# Designing a nanobody against a Cro/CI family-related protein

The target is a bacterial transcription regulator, a Cro/CI family-related protein.

Target sequence: MPVDEPHRVLCHLDDLLERRGMTLAALADAVGVTVVNLSVLKNNRAKAVRFSTLTAICEALDCAVGELFTIAPE

Starting nanobody, numbered sequentially along the chain: QVQLVESGGGLVRPGGSLRLSCAASGSLSRLAIVGWYRQAPGKQRELVARIFKDFNPRYADSVKGRFTISRDNAKNAVYLQMNSLKPEDTAVYYCNAAKNLLSREQYWGQGTQVTVSS

Structure prediction before any mutation:
């Protein structure tokens, strides 16, 4: 089976969750998405994220978009 | 449906304290977000304090260190302890609860007046 399209976007959700004392399940509840959807994002396998979801995640984590995502070096 | 009713407002001198209470008519535990907003005459409603389900409360910069939000799901209640009150805190305070950040399911109380004056 084909693999996912490669990308260099790194998600720092684990670090942010730890800093906020928050579980993935609690973030999912706060944002209004499934734990599975957040897990895909956390593990750098998401193909896309809606801007509304991005805004909600960053609001719940009290972070900037650039704290949530960085681009890995080549 | 959830109905929210605020109480505990009133007139207080600068430097004084008040504790606002918000009673809910339904299960508050299923709503991930609870908070307090305020609106002074002629101004936009602004966030004062908010709790996301299982993690740290968030406060407006103007109230940090003076106000404390708490949530008691067993009592179906939200509280706002307001210390070191200033005239600038004068406003109608509204309780708010929402299912989550992406949902349109949210509820507002009718508000309680807080007046800080000499």

Every structure and outcome here comes from computer prediction, and nothing has been measured in a lab.

## CDR2 and the target's acidic residues

Trial 1 combines R50->W, D54->N and R58->P in the binder's CDR2. R50 forms a salt bridge with target E59, while D54 has no steady partner. R58 hydrogen-bonds to the backbone of target A60 and lies against target D62, forming a salt bridge with it.

Predicted affinity falls sharply, and the variant cannot be placed on the target with confidence. Losing positive charge opposite these acidic residues is a plausible cause, though the mutations are not tested separately.

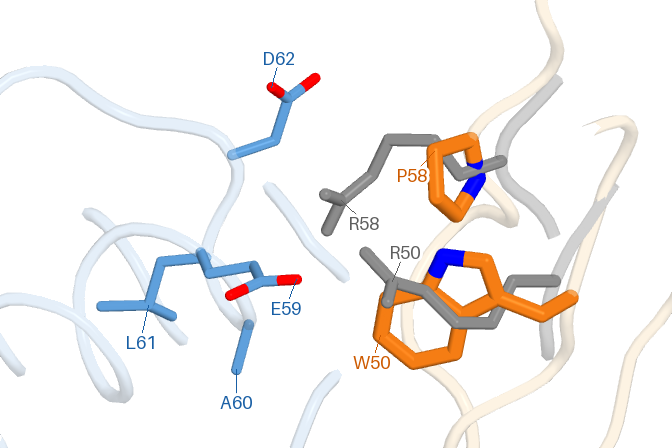
R58->P and R50->W overlaid on the earlier pose near target E59, A60, L61 and D62, with old side chains in gray, new ones in orange and target residues in blue. Only one of the repeated predictions is pictured each time, with dashes for its possible hydrogen bonds; some don't hold up in repeat predictions, and the text doesn't count them.

## CDR3 and its CDR2 neighbors

Trial 2 makes L101->F in CDR3. The leucine nestles against target A30, A56, E59 and A60, and its backbone hydrogen-bonds to that of A30.

The variant is predicted to bind worse. F101 keeps the hydrogen bond but stops packing against target A30, and binder F52 loses touch with target A60. The larger ring probably fits less neatly among these alanines.

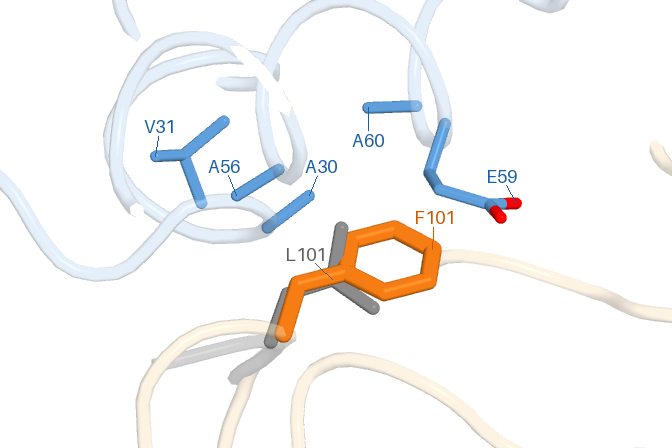
L101->F beside target A30, V31, A56, E59 and A60.

Trial 3 brings together K53->H and D54->S in CDR2 and L102->Y in CDR3. K53 rests against target D29 in a salt bridge, and D54 has no steady contact. L102 touches target V31, S52 and A56 and shares a backbone hydrogen bond with V31.

This combination underperforms badly in silico, and no reliable binding position emerges. Histidine is mostly uncharged at neutral pH and tyrosine is bulkier than leucine, so either could matter, but this trial cannot tell them apart.

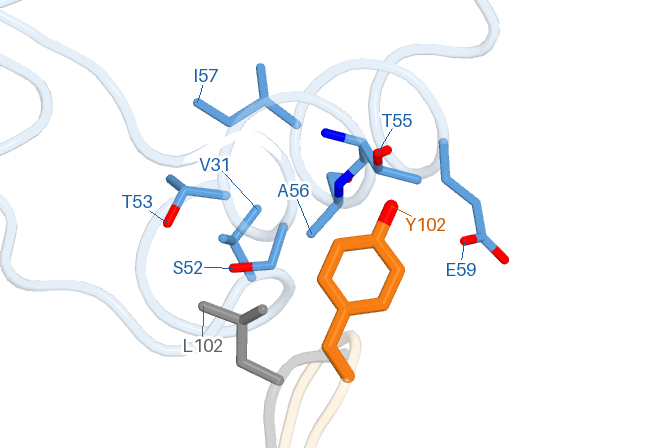
L102->Y overlaid on the earlier pose, with target V31, S52, T53, A56 and nearby residues.

Trial 4 tries L102->V alone, shortening the binder side chain that reaches target V31, S52 and A56.

The mutation is predicted to be very harmful, leaving the complex's arrangement uncertain. Valine is still hydrophobic, but it branches right next to the backbone, which may both limit its reach and disturb the loop where it pairs with target V31.

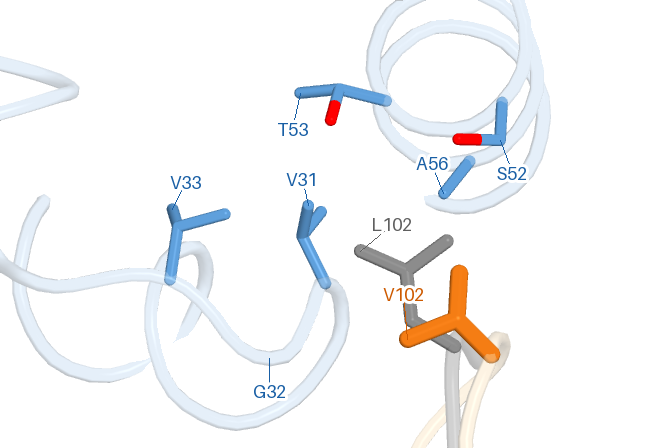
L102->V near target V31, G32, V33, S52, T53 and A56.

Trial 5 makes N56->F in CDR2, where the asparagine only grazes target R20.

Predicted affinity is essentially unchanged, and the starting sequence remains the best design so far. F56 does lie against target R20, but an extra contact with a flexible, charged side chain seems to be worth little here.

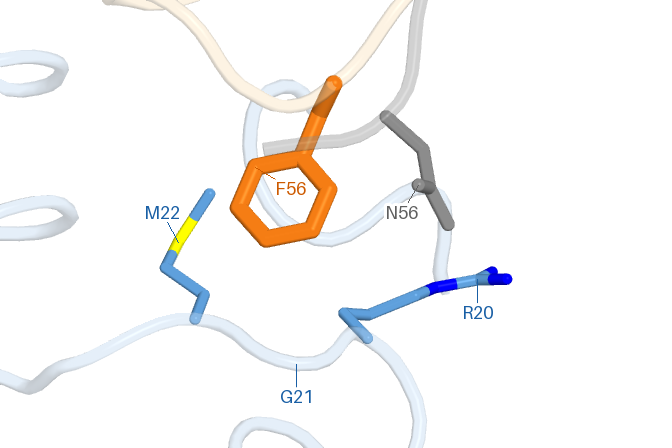
N56->F beside target R20, G21 and M22.

Trial 6 tests L102->Y by itself, again replacing the binder leucine that sits against target V31, S52 and A56.

The variant is predicted to bind far worse and has no dependable pose. The tyrosine alone is therefore enough to produce a drop like that of trial 3, which leaves the effects of K53->H and D54->S unknown. Its long, rigid ring may be hard to accommodate here.

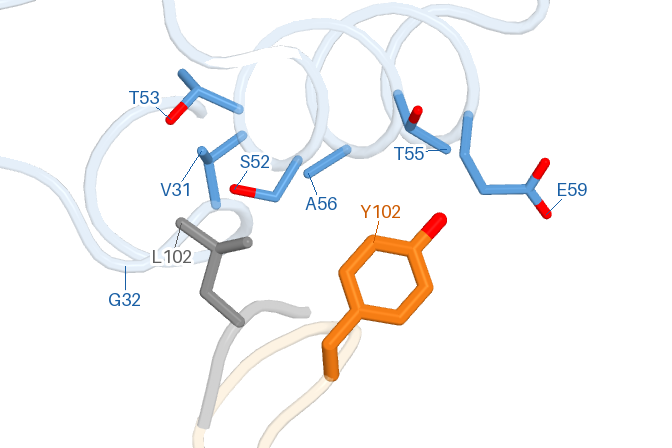
L102->Y among target V31, G32, S52, T53, T55, A56 and E59.

Trial 7 makes N100->L in CDR3. The asparagine touches target V31 and G32, where a helix gives way to a loop.

Predicted affinity falls steeply, and the binder's placement becomes uncertain. With no trustworthy contacts to inspect, the cause is open. Leucine is similar in size, so asparagine's polar amide or its backbone preferences may help shape CDR3.

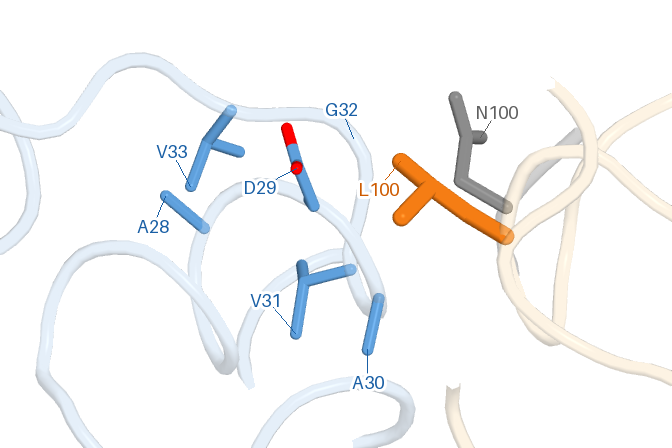
N100->L overlaid on the earlier pose beside target residues A28 through V33.

Trial 8 shrinks several binder side chains with F52->L, F55->V and L102->S. In CDR2, F52 covers target A30 and A60, and F55 touches target M22. L102 has its usual partners, target V31, S52 and A56.

The variant underperforms in silico. L52 and V55 keep their predecessors' partners, but binder R58 no longer packs against target D62. S102 gives up the leucine's packing, while keeping the backbone pairing and adding a hydrogen bond to the backbone of target V31. That bond may explain why the drop is milder than with valine or tyrosine, although no single mutation can be blamed or credited.

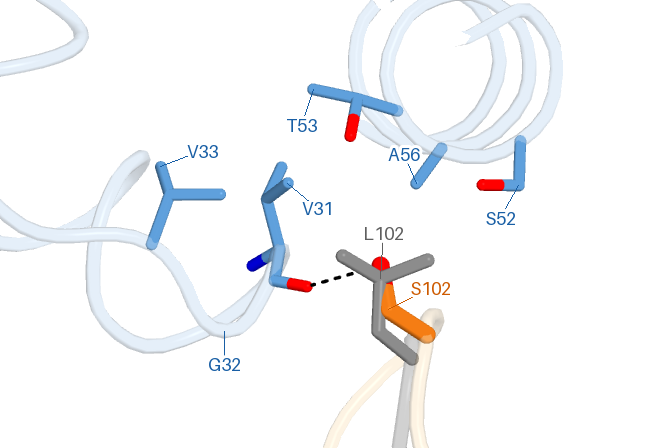
L102->S near target V31, G32, V33, S52, T53 and A56.

## CDR2 at the target's G21 and M22 loop

Trial 9 makes N56->T, another replacement for the binder asparagine that brushes target R20.

This variant outperforms the start in silico and becomes the best design so far. T56 hydrogen-bonds to the backbone of target G21 and leans on target M22. Elsewhere, binder I33 gains contact with target A30, binder F52 reaches target M22, and binder D54 hydrogen-bonds to the backbone of target T23. Threonine offers a hydroxyl and a methyl on a short side chain, which appears to suit this loop better than phenylalanine's bulk.

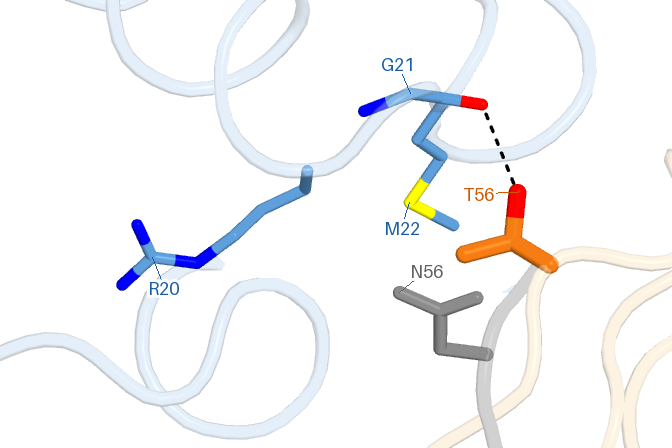
N56->T beside target R20, G21 and M22.

## CDR1 and CDR3 around target A30

Trial 10, built on the T56 design, makes I33->K in CDR1. The isoleucine touches target A30.

The mutation is predicted to be harmful. K33 finds no steady partner, and CDR2 contacts shift. Binder F55 gains target M22 and A30, and binder R50 bonds to the backbone of target E59. However, binder F52, K53 and D54 lose, respectively, packing with target M22, packing with D29 and the bond to T23. A charged side chain is probably a poor neighbor for this nonpolar patch.

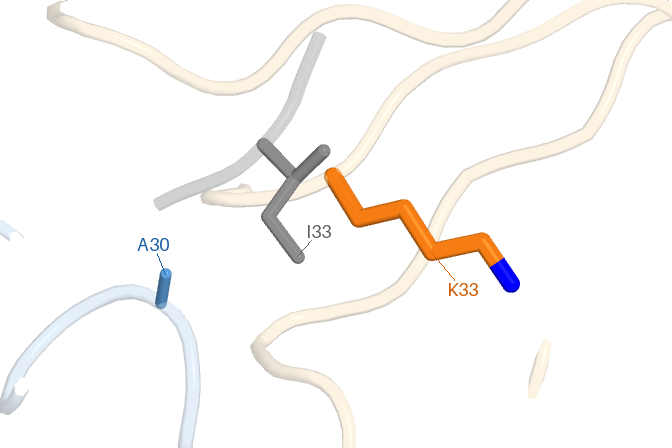
I33->K near target A30.

Trial 11 makes N100->G, removing the binder side chain that now touches target A30, V31 and G32.

Predicted affinity falls. G100 only skims target D29 and A30, and binder L102 loses both its packing and its backbone hydrogen bond with target V31. Together with the leucine result, this suggests that asparagine helps hold CDR3 in position for its neighbors' contacts.

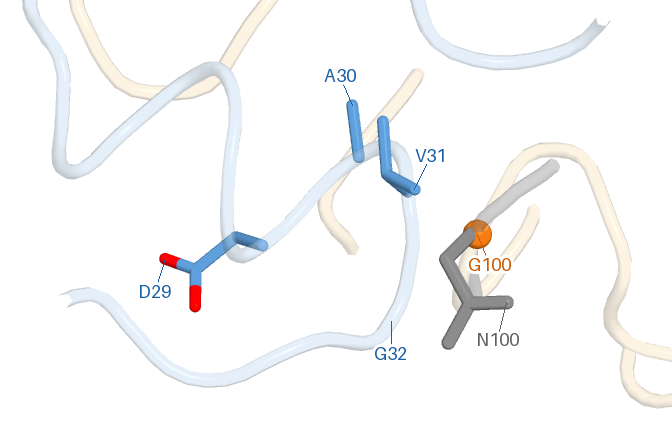
N100->G beside target D29, A30, V31 and G32.

## The rim of the interface and target D29

Trial 12 reverses a charge in CDR1 with R30->D. The binder's arginine has no steady contact with the target.

The variant is predicted to bind better and takes over as the best design so far, retaining T56. D30 has no steady partner either, so the contacts do not explain the gain. An indirect effect on CDR1's shape is one possibility.

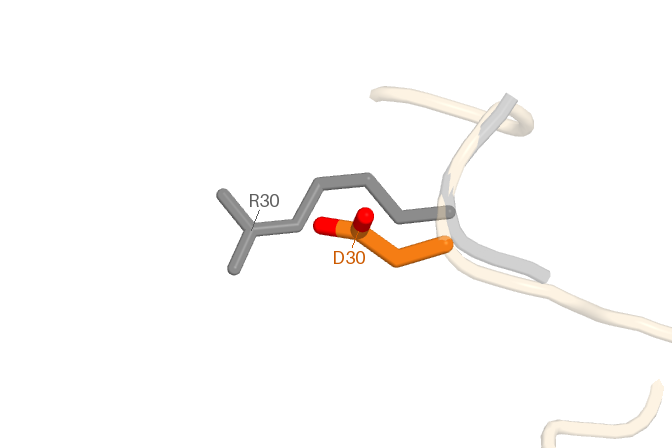
R30->D, with no target residue close enough to be drawn.

Trial 13 adds L31->Y in CDR1, K53->R in CDR2 and R104->E in CDR3. Of the old residues, only K53 steadily engages the target, through packing and a salt bridge with D29.

Predicted affinity rises, and all three mutations are carried into the best design so far. R53 keeps the salt bridge without the packing, while Y31 and E104 make no steady contacts. Binder K64, in the framework, gains a salt bridge with target D62. Binder R58 regains its bond to the backbone of target A60, and binder L101 its packing with target A30. Meanwhile, binder I33 leaves target A30 and binder D54 loses its bonds to target T23. The binder may be settling into a better position, but which mutation is responsible is unknown.

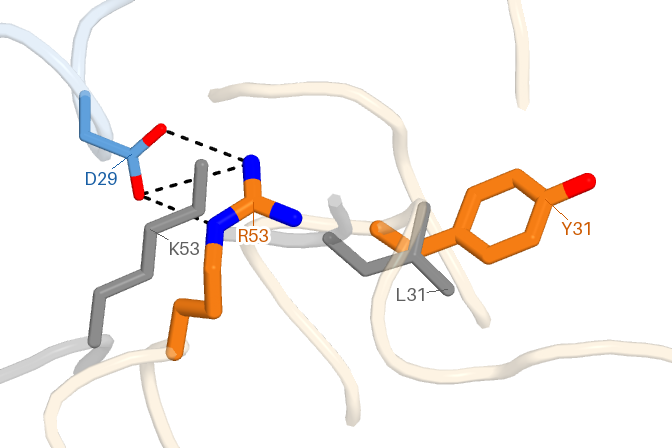
K53->R and L31->Y, shown with target D29.

Trial 14 combines A32->S in CDR1, D54->S in CDR2 and A98->R at the base of CDR3. A32 touches target D29, D54 now rests against target A26, and A98 has no steady partner.

The combination is predicted to be harmful. S32 stays against target D29 and hydrogen-bonds to its side chain and backbone, and binder R50 and L101 gain packing with target E59. But S54 and R98 have no steady contacts, binder F52 leaves target A60, and binder K64 loses its salt bridge. The losses seem to outweigh the new bonds, though S32 on its own remains untested.

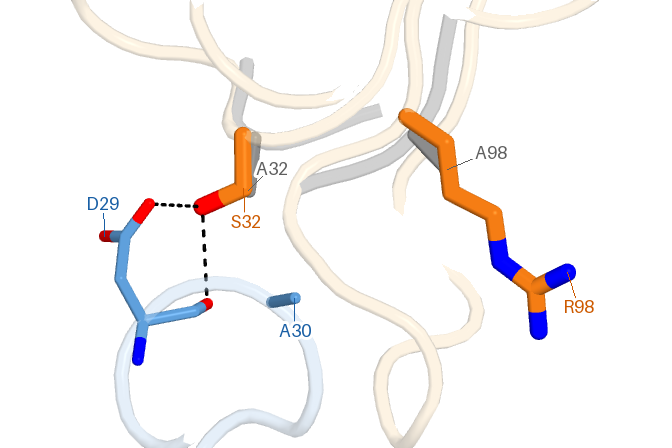
A32->S and A98->R, shown with target D29 and A30.

## The nonpolar surface between the target's helices

Trial 15 makes F52->Y, L101->P and L102->F in the binder. F52 covers target A30 and A60. L101 touches target A30, A56 and A60, and L102 touches target V31, S52 and A56. The leucines' backbones pair with target A30 and V31, respectively.

The variant is predicted to bind much worse. Y52 keeps the same partners, P101 touches target V31 and A56, and F102 lies against target S52, T53 and A56. The backbone hydrogen bonds disappear, binder N100 leaves target V31, and binder R58 comes close to the like-charged target R20. Proline has no backbone NH to donate, making it a likely contributor, though the mutations are not separated.

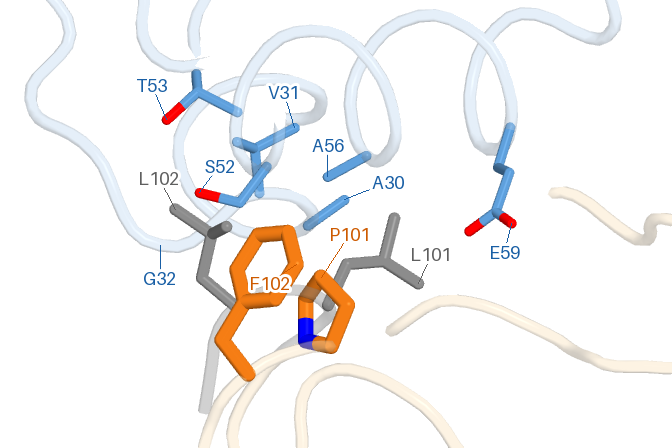
L102->F and L101->P among target A30, V31, G32, S52, T53, A56 and E59.

Trial 16 makes L101->K, replacing the binder leucine set against target A30, A56 and A60.

Predicted affinity falls sharply. K101 keeps the backbone bond, touches target A56 and E59, and forms a salt bridge with E59, but it no longer packs against A30 or A60. Binder R50 trades its own E59 salt bridge for bonds to the backbone of target E59 and A60. Binder I33 regains target A30, while binder F52 and D54 lose target A60 and A26. Lysine apparently takes over an existing salt bridge at the cost of nonpolar packing.

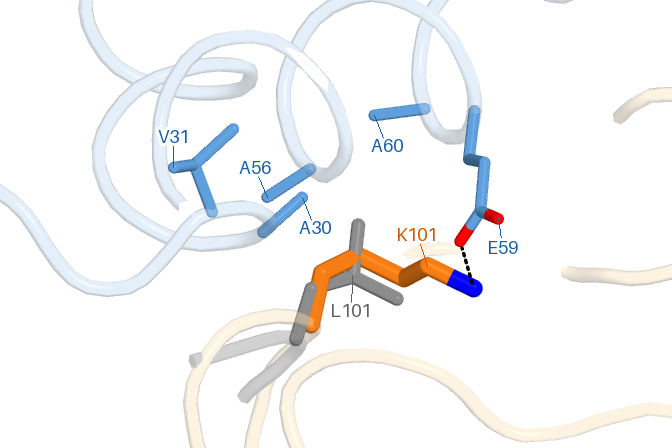
L101->K beside target A30, V31, A56, E59 and A60.

## What this target wants

The best design overall comes from trial 13 and carries R30->D, L31->Y, K53->R, N56->T and R104->E. It is predicted to bind far better than the start, with a confidently modelled interface.

Final sequence: QVQLVESGGGLVRPGGSLRLSCAASGSLSDYAIVGWYRQAPGKQRELVARIFRDFTPRYADSVKGRFTISRDNAKNAVYLQMNSLKPEDTAVYYCNAAKNLLSEEQYWGQGTQVTVSS

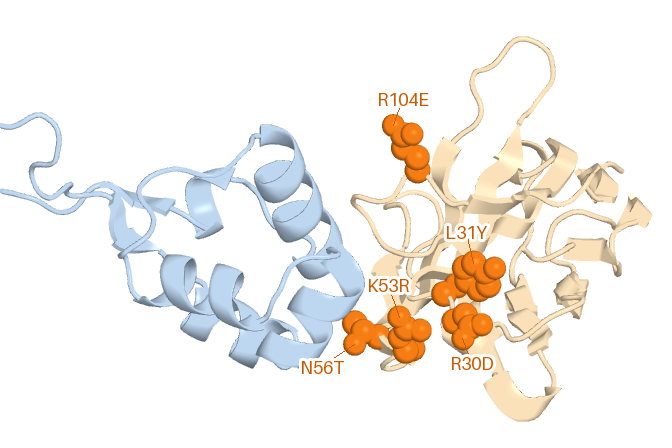
The final complex, with the target in pale blue, the binder in pale orange and side chains that differ from the start as orange spheres.

The predictions favor a nonpolar center over target A30, V31, A56 and A60. Binder L101 and L102 supply closely fitting side chains and backbone hydrogen bonds to target A30 and V31, with N100 apparently supporting the loop. Binder F52 spans target A30 and A60, and it is the center's only aromatic residue.

Around that center, the favored design meets acidic target residues with positive side chains: binder R53 at D29, R50 at E59, and R58 and K64 at D62. Small contacts come from binder A32 at target D29 and binder D54 at target A26. The predictions also favor threonine at binder position 56 and aspartate at 30, although neither has a steady target contact in the final model. Binder Y31, R53 and E104 are supported only as a group.

The predictions argue against aromatic rings at binder positions 101 and 102, valine at 102, lysine at 33 or 101, and leucine or glycine at 100. Removing R50 and R58, or putting proline at 101, also looks risky, though these were tried only in combinations. In these models, a new hydrogen bond or salt bridge does not make up for disturbing the central packing.